The target is the bromodomain of Bromodomain and WD repeat-containing protein 1.

Target sequence: YVESNWKKQCKELVNLIFQCEDSEPFRQPVDLVEYPDYRDIIDTPMDFGTVRETLDAGNYDSPLEFCKDIRLIFSNAKAYTPNKRSKIYSMTLRLSALFEEKMKKI

Starting minibinder sequence: SIAAIEAMIRELKRMLAAAIEEYEEVLAEYEQADPEDKEMLELELRVLENEIEWEQMMLAQQQEKLRRAQ

Predicted starting complex, target first:
Amino acid sequence: YVESNWKKQCKELVNLIFQCEDSEPFRQPVDLVEYPDYRDIIDTPMDFGTVRETLDAGNYDSPLEFCKDIRLIFSNAKAYTPNKRSKIYSMTLRLSALFEEKMKKI
Amino acid sequence: SIAAIEAMIRELKRMLAAAIEEYEEVLAEYEQADPEDKEMLELELRVLENEIEWEQMMLAQQQEKLRRAQ
Repeated sequence: YVESNWKKQCKELVNLIFQCEDSEPFRQPVDLVEYPDYRDIIDTPMDFGTVRETLDAGNYDSPLEFCKDIRLIFSNAKAYTPNKRSKIYSMTLRLSALFEEKMKKI
Repeated sequence: SIAAIEAMIRELKRMLAAAIEEYEEVLAEYEQADPEDKEMLELELRVLENEIEWEQMMLAQQQEKLRRAQ
């Protein structure tokens, strides 16, 4: 059944992302003590840890919902750190390239 | 449900239009960019190409699903 297959594939993709060093800044919610202006810029925080919890709980109803949350992680990172030459921006871009390449097969 | 499929089709069409617009914006930036920035912008274009491709595939799947449900 295609829908149950996508959940397994999405879980495998998230596990792959966690193995990537580039994901380290995005594995948990951004620390608001360290970045006190974060919520002034970012309306909807998202991170790979939260996505994995949502997947494991069976709380995504479609691959589209999963994909939107992952892309939200990337768009938040780019919005908070718009300098395209920063380390965070380059990590975000490499992860998004990996994600979109793998997601095509899901 | 049919209503859920139709809602997903509308969302995918919105996402696709937004991704195409962003692709065109990044392409314009790429054409004006210094050589040192072009490699990063090429990767951004590749990301957007894959996003567009995924959204096109999902849209086609949902349109077929809708056809079968009717």

All structures here were predicted, and every change in binding was judged by a computational model rather than measured.

## Round 1: positions 11, 44 and 46

Swapping the binder's Glu11 to Asp, Glu44 to Asn and Arg46 to Tyr was predicted to be neutral. Asp11 kept the salt bridge to target Lys68. Asn44 gave up the links to target Lys84 and Tyr89, while Tyr46 newly reached target Ala97 and Glu101. Gains and losses may have cancelled, and the starting design remained the parent sequence.

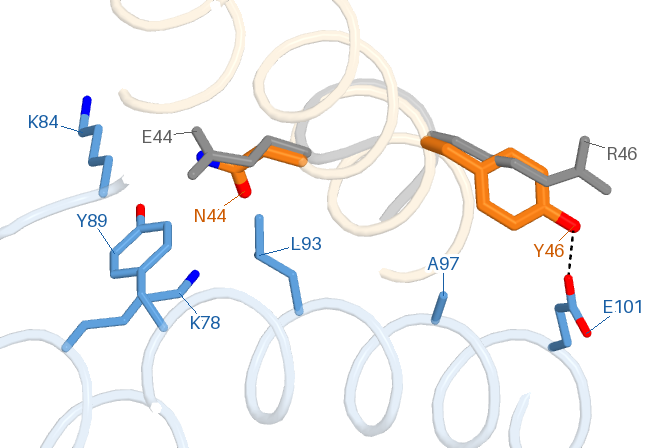
Glu44 to Asn and Arg46 to Tyr, old side chains in gray and new in orange, with target residues including Lys84, Tyr89 and Glu101 in blue. These views use one predicted model apiece and draw its polar contacts as dashes; the text counts only contacts that most of the models share.

## Round 2: positions 51 and 57

With Glu51 to Met and Met57 to Arg, the design ranked better and became the parent sequence. Glu51 had lain against target Arg71 and Glu100, and methionine kept that packing without placing one acid beside another. Arg57 hydrogen-bonded to the target backbone at Lys104 and Ile106, where Met57 had only grazed Lys104. Either swap could have contributed.

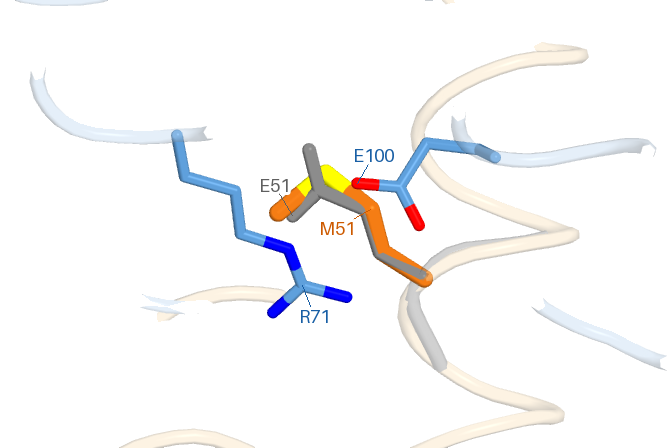
Glu51 to Met beside target Arg71 and Glu100.

## Round 3: positions 29, 47 and 50

Glu29 to Trp, Val47 to Leu and Asn50 to Gly made the modelled interaction far weaker. Trp29 could not keep the salt bridge to target Lys84, Leu47 lost touch with target Ser96, and Gly50 dropped the hydrogen bonds to target Glu101 and Lys104. With losses so scattered, no single swap could be blamed.

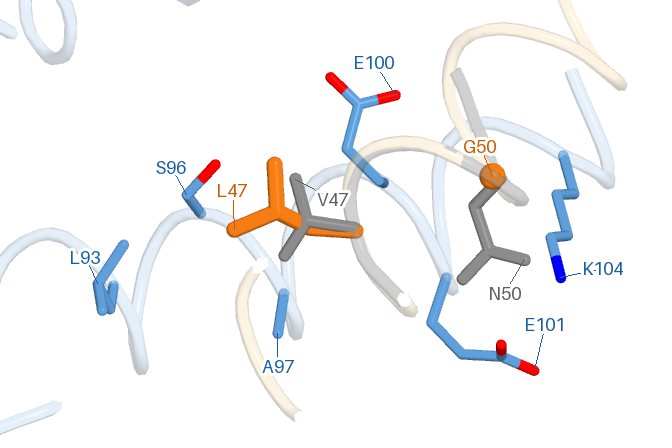
Val47 to Leu and Asn50 to Gly, with target Ser96, Ala97, Glu101 and Lys104.

## Round 4: positions 40, 47 and 50

Met40 to Arg, Val47 to Ile and Asn50 to Ser were predicted to be slightly beneficial, and all were carried forward. Arg40 added packing against target Tyr89, and the extra methyl group at position 47 came with a new contact to target Leu93. This perhaps just outweighed losing Asn50's hydrogen bonds and bringing a positive charge near target Lys84, which lost its salt bridges to the binder.

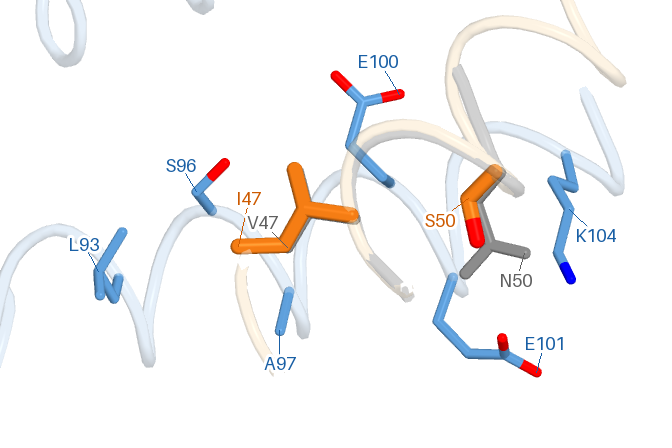
Val47 to Ile and Asn50 to Ser, with target Leu93, Ser96, Ala97 and Lys104.

## Round 5: positions 36, 50 and 53

The ranking hardly moved after Glu36 to Asp, Ser50 to Val and Glu53 to Met. Salt bridges to target Arg85 and Lys104 disappeared. In possible compensation, Val50 reached target Glu101 and binder Lys65 paired with target Glu3. The parent sequence was kept.

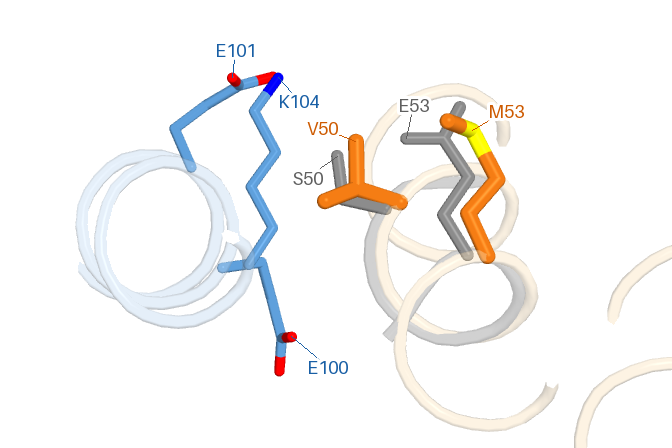
Ser50 to Val and Glu53 to Met near target Glu100, Glu101 and Lys104.

## Round 6: positions 11 and 15

Glu11 to Asp together with Met15 to Glu ranked worse. Both new acids paired with target Lys68, but Met15's packing against target Leu64 and Lys68 was gone. An exposed salt bridge competes with water, so it was probably poor payment for that nonpolar contact.

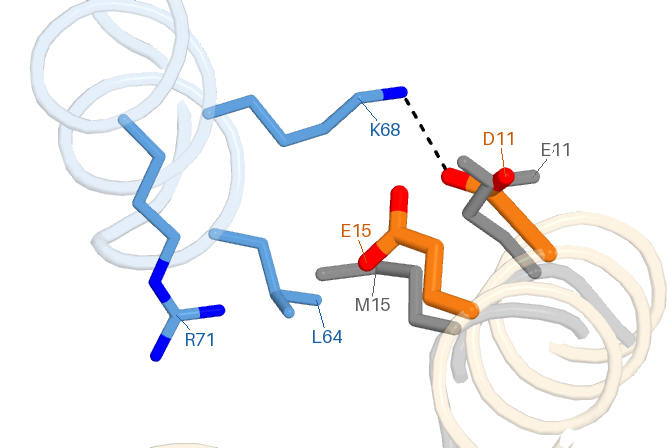
Met15 to Glu and Glu11 to Asp, with target Leu64, Lys68 and Arg71.

## Round 7: positions 43, 44 and 58

Leu43 to Trp, Glu44 to Trp and Met58 to Val were predicted to be strongly deleterious. Trp43 lay against target Arg94 and Ala97 instead of Leu93, while Trp44 spread over target Lys78, Tyr89, Leu93 and Ser96. Val58 made no lasting contact. The salt bridges from binder Glu44 and Asp37 were lost, so the bulky rings may have disturbed this charged region despite their broad packing.

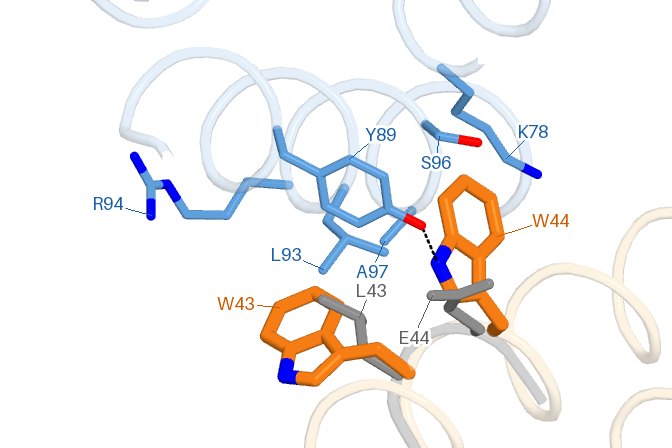
Glu44 to Trp and Leu43 to Trp, with target Lys78, Tyr89, Leu93 and Arg94.

## Round 8: positions 50 and 57

Changing Ser50 to Trp and Arg57 to Tyr left the modelled interaction about as strong as before. Trp50 extended the packing to target Ala97 and Glu101, whereas Tyr57 lost arginine's hydrogen bonds to the target backbone. Position 50 apparently had room for a large ring, but neither swap was retained.

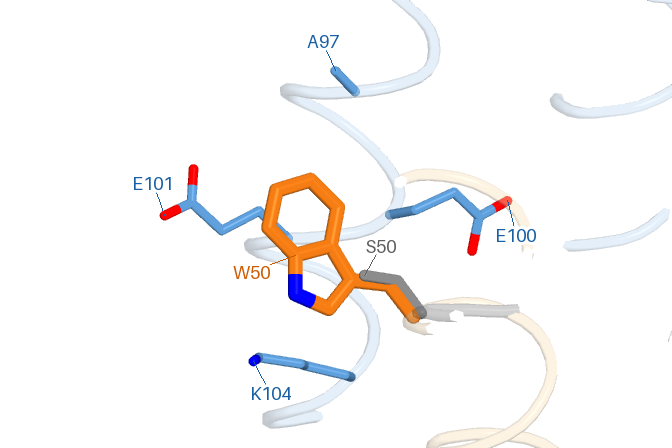
Ser50 to Trp, with target Ala97, Glu100, Glu101 and Lys104.

## Round 9: positions 47 and 50

Ile47 to Val and Ser50 to Gly ranked level with the parent sequence, which stayed in place. Val47 let go of target Leu93 and Gly50 scarcely met the target, while binder Leu43 picked up target Arg94 and Ala97. Since glycine was tolerated here, it seems unlikely to explain round 3 alone.

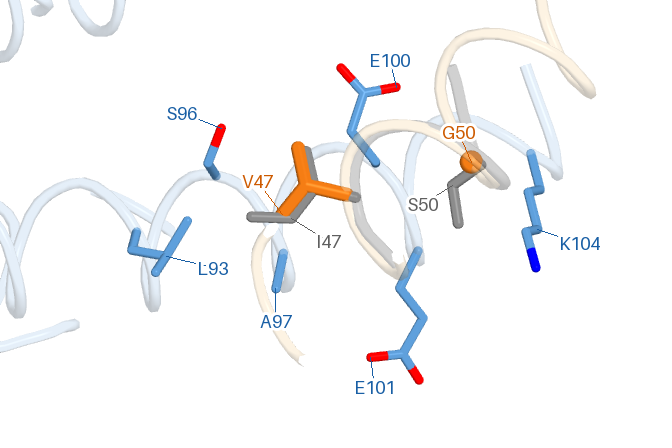
Ile47 to Val and Ser50 to Gly, with target Leu93, Ala97, Glu100 and Lys104.

## Round 10: positions 55 and 62

Glu55 to Asp and Gln62 to Glu ranked slightly better, giving a new parent sequence. The shorter Asp55 preserved the salt bridge to target Arg71, and binder position 62 had no stable contact before or after. Elsewhere, binder Glu22 paired with target Lys78 and binder Arg57 reached the backbone of target Met103, while binder Glu53 lost its bridge to target Lys104. The swapped residues' own contacts did not explain the gain.

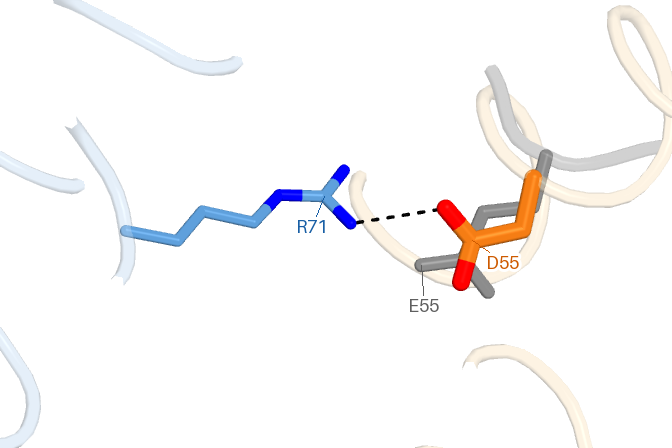
Glu55 to Asp beside target Arg71.

## Round 11: positions 11, 12 and 44

The modelled interaction became much weaker with Glu11 to Tyr, Leu12 to Met and Glu44 to Arg. Met12 still touched target Leu64, but Tyr11 lost the salt bridge to target Lys68, and binder Met15 came away from both. Arg44 gave up target Lys78 and Tyr89 and put a positive charge near target Lys84. Removing acids that faced lysines was a plausible cause.

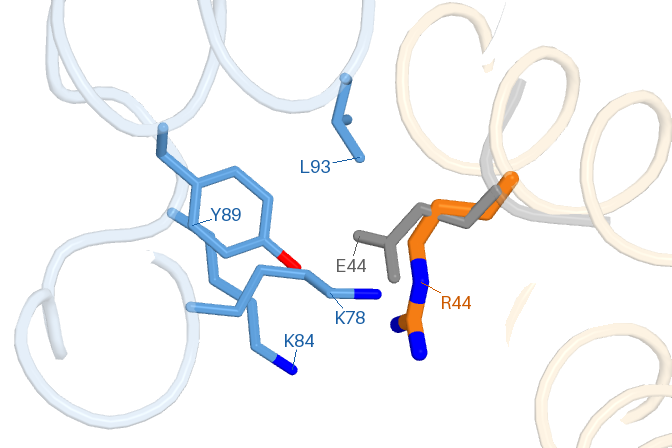
Glu44 to Arg among target Lys78, Lys84, Tyr89 and Leu93.

## Round 12: positions 54 and 57

Trp54 to Val and Arg57 to Tyr were predicted to be neutral and were not kept. Tryptophan had covered target Pro63, Leu64, Cys67 and Met103, whereas valine reached only Met103 and Lys104. Both positions also lost their hydrogen bonds to the target backbone. Binder Ser50 and Glu53 gained contacts with target Lys104, but these hardly explain why so large a loss was tolerated.

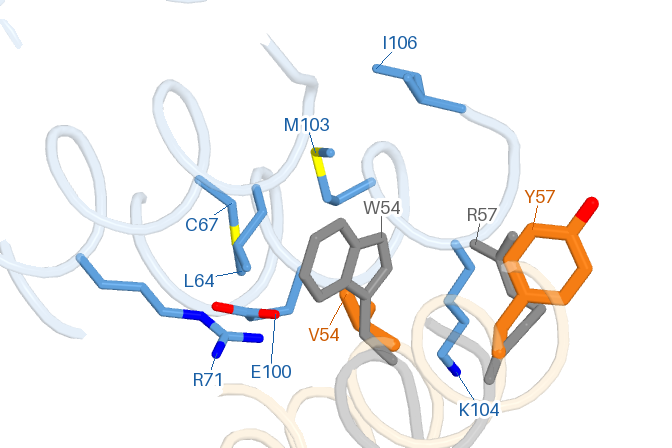
Trp54 to Val and Arg57 to Tyr, with target Leu64, Cys67, Met103, Lys104 and Ile106.

## Round 13: positions 12, 37 and 55

The combination of Leu12 to Ile, Asp37 to Glu and Asp55 to Leu ranked worse. Ile12 stayed against target Leu64, but Glu37 no longer paired with target Arg85 despite keeping its charge, and Leu55 could not pair with target Arg71. Those missing salt bridges were the likeliest cost.

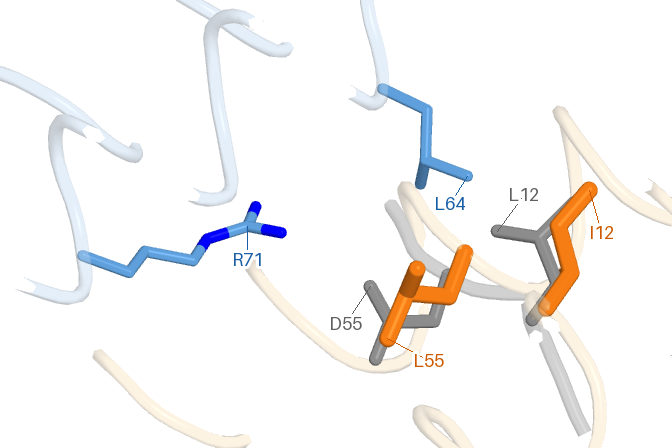
Leu12 to Ile and Asp55 to Leu, with target Leu64 and Arg71.

## Round 14: positions 40, 51 and 57

Reverting Arg40 to Met, Met51 to Glu and Arg57 to Met was predicted to be deleterious. Met40 lost contact with target Tyr89, Glu51 again set an acid beside target Glu100, and Met57 lacked the hydrogen bonds to the target backbone. The result was consistent with undoing the gain of round 2.

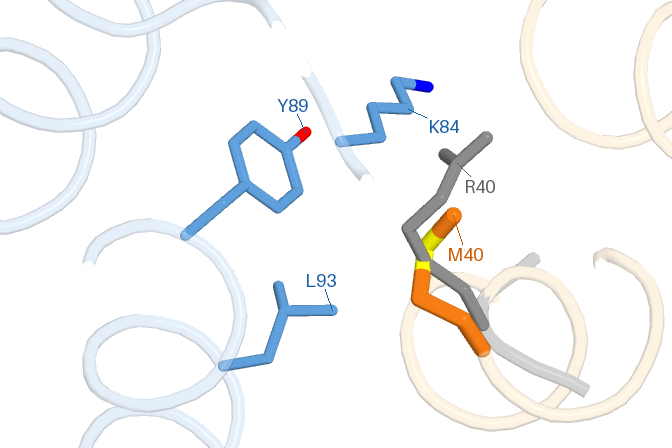
Arg40 to Met, with target Lys84, Tyr89 and Leu93.

## Round 15: positions 8, 12 and 40

Met8 to His, Leu12 to Met and Arg40 to Asp weakened the modelled interaction. His8 and Met12 both remained on target Leu64, and His8 added a hydrogen bond to target Glu65. Asp40, however, lost nearly all the packing against target Lys84, Tyr89 and Leu93. An acid might seem suited to a nearby lysine, but side-chain length probably mattered more here.

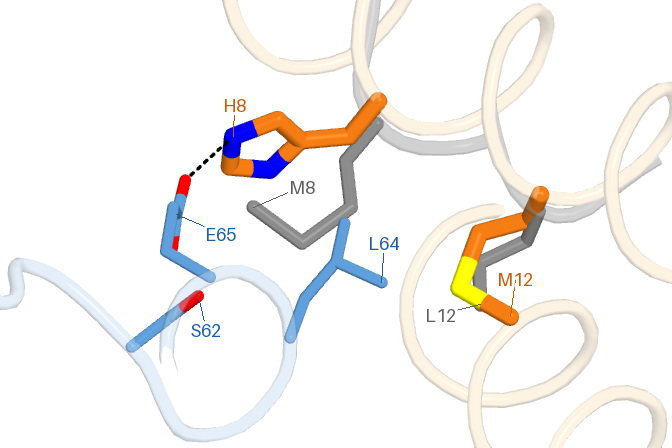
Met8 to His and Leu12 to Met near target Ser62, Leu64 and Glu65.

## Round 16: positions 40 and 57

Arg40 to Met and Arg57 to Met ranked about the same as the parent sequence and were set aside. Met40 covered the same target residues as arginine, and binder Glu44 regained its bridge to target Lys84, perhaps offsetting Arg57's lost hydrogen bonds. Round 14 differed only in also having Glu51, which points to that acid as the liability in this background.

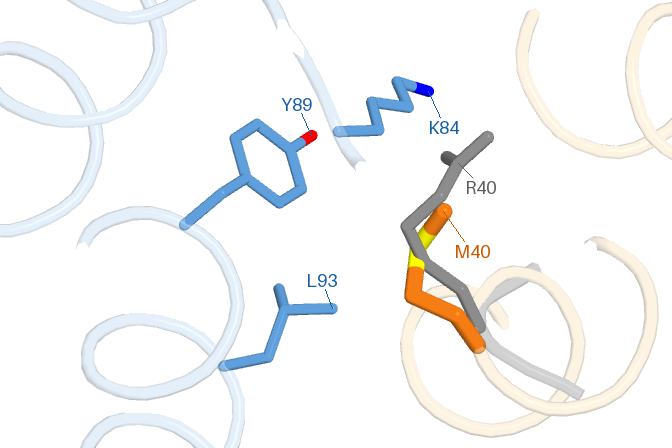
Arg40 to Met beside target Lys84, Tyr89 and Leu93.

## Round 17: positions 36 and 57

The prediction for Glu36 to Asp and Arg57 to Trp was neutral, so the parent sequence stood. Asp36 lost the salt bridge to target Arg85, and Trp57 merely brushed target Ile106 instead of bonding to the backbone. New polar links from binder Ser50 and Glu53 to target Lys104 may have made up the difference.

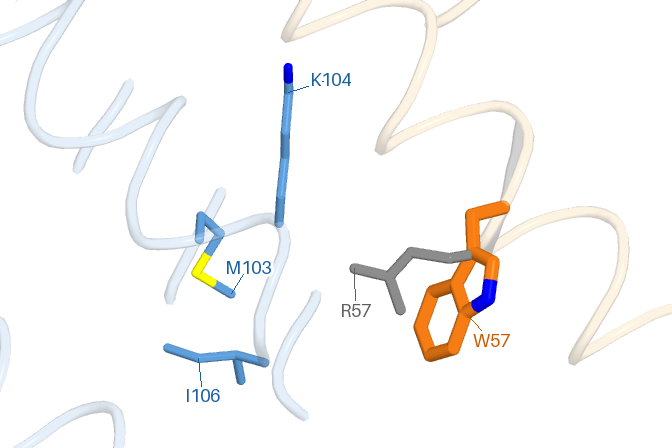
Arg57 to Trp, with target Met103, Lys104 and Ile106.

## Round 18: positions 40, 47 and 51

Arg40 to Met, Ile47 to Val and Met51 to Glu left the ranking essentially unchanged and were not adopted. Met40 kept arginine's packing, Val47 lost target Leu93, and Glu51 again sat near target Glu100. Unlike in round 14, binder Arg57 was present and position 47 was valine, so the cost of Glu51 appeared to depend on its surroundings.

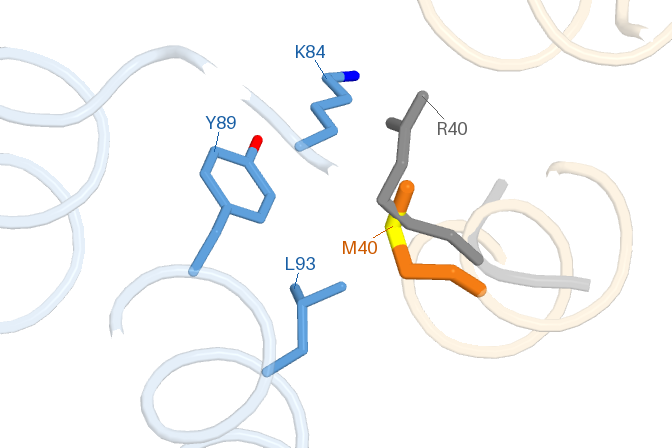
Arg40 to Met near target Lys84, Tyr89 and Leu93.

## The resulting design

The best design came from round 10 and ranked far better than the start, with a confidently predicted interface. It carried Met40 to Arg, Val47 to Ile, Asn50 to Ser, Glu51 to Met, Glu55 to Asp, Met57 to Arg and Gln62 to Glu.

Final sequence: SIAAIEAMIRELKRMLAAAIEEYEEVLAEYEQADPEDKERLELELRILESMIEWDQRMLAQEQEKLRRAQ

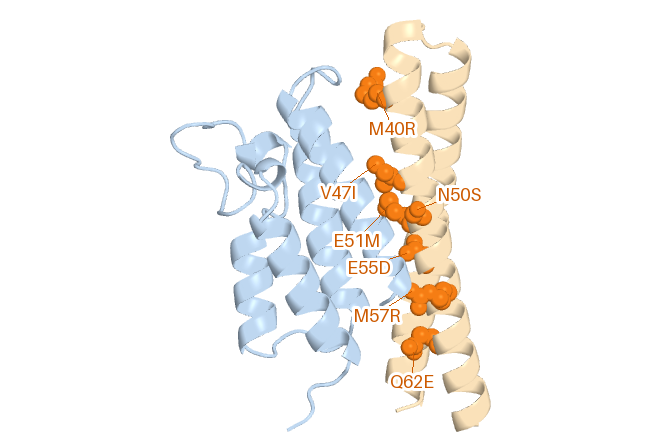
The final complex, with the target in pale blue, the binder in pale orange and side chains changed from the start as orange spheres.

## What the predictions favor

Swaps always came in groups, so these preferences are inferences. The predictions favor nonpolar side chains at binder positions 8, 12 and 15 on the first helix, covering target Leu64. On the second helix, they favor a long side chain at 40 (Arg or Met), Leu at 43 and Ile or Val at 47, around target Leu93, Ser96 and Ala97. Methionine at 51 is a safer neighbour for target Glu100 than glutamate.

Around this packing, they favor acids facing the target's basic residues: binder Glu11 for Lys68, Asp37 for Arg85, Glu44 for Lys78 or Lys84, and Asp or Glu at 55 for Arg71. Binder Trp54 and Arg57 made extensive contacts yet could be replaced at little predicted cost, and position 50 accepted many sizes.

The changes to avoid are those seen in designs that ranked worse: acids replacing the packing at 15 or 40, tryptophans at 43 and 44, arginine at 44, leucine at 55, the combination of Trp29, Leu47 and Gly50, and giving up Met51 and Arg57 together.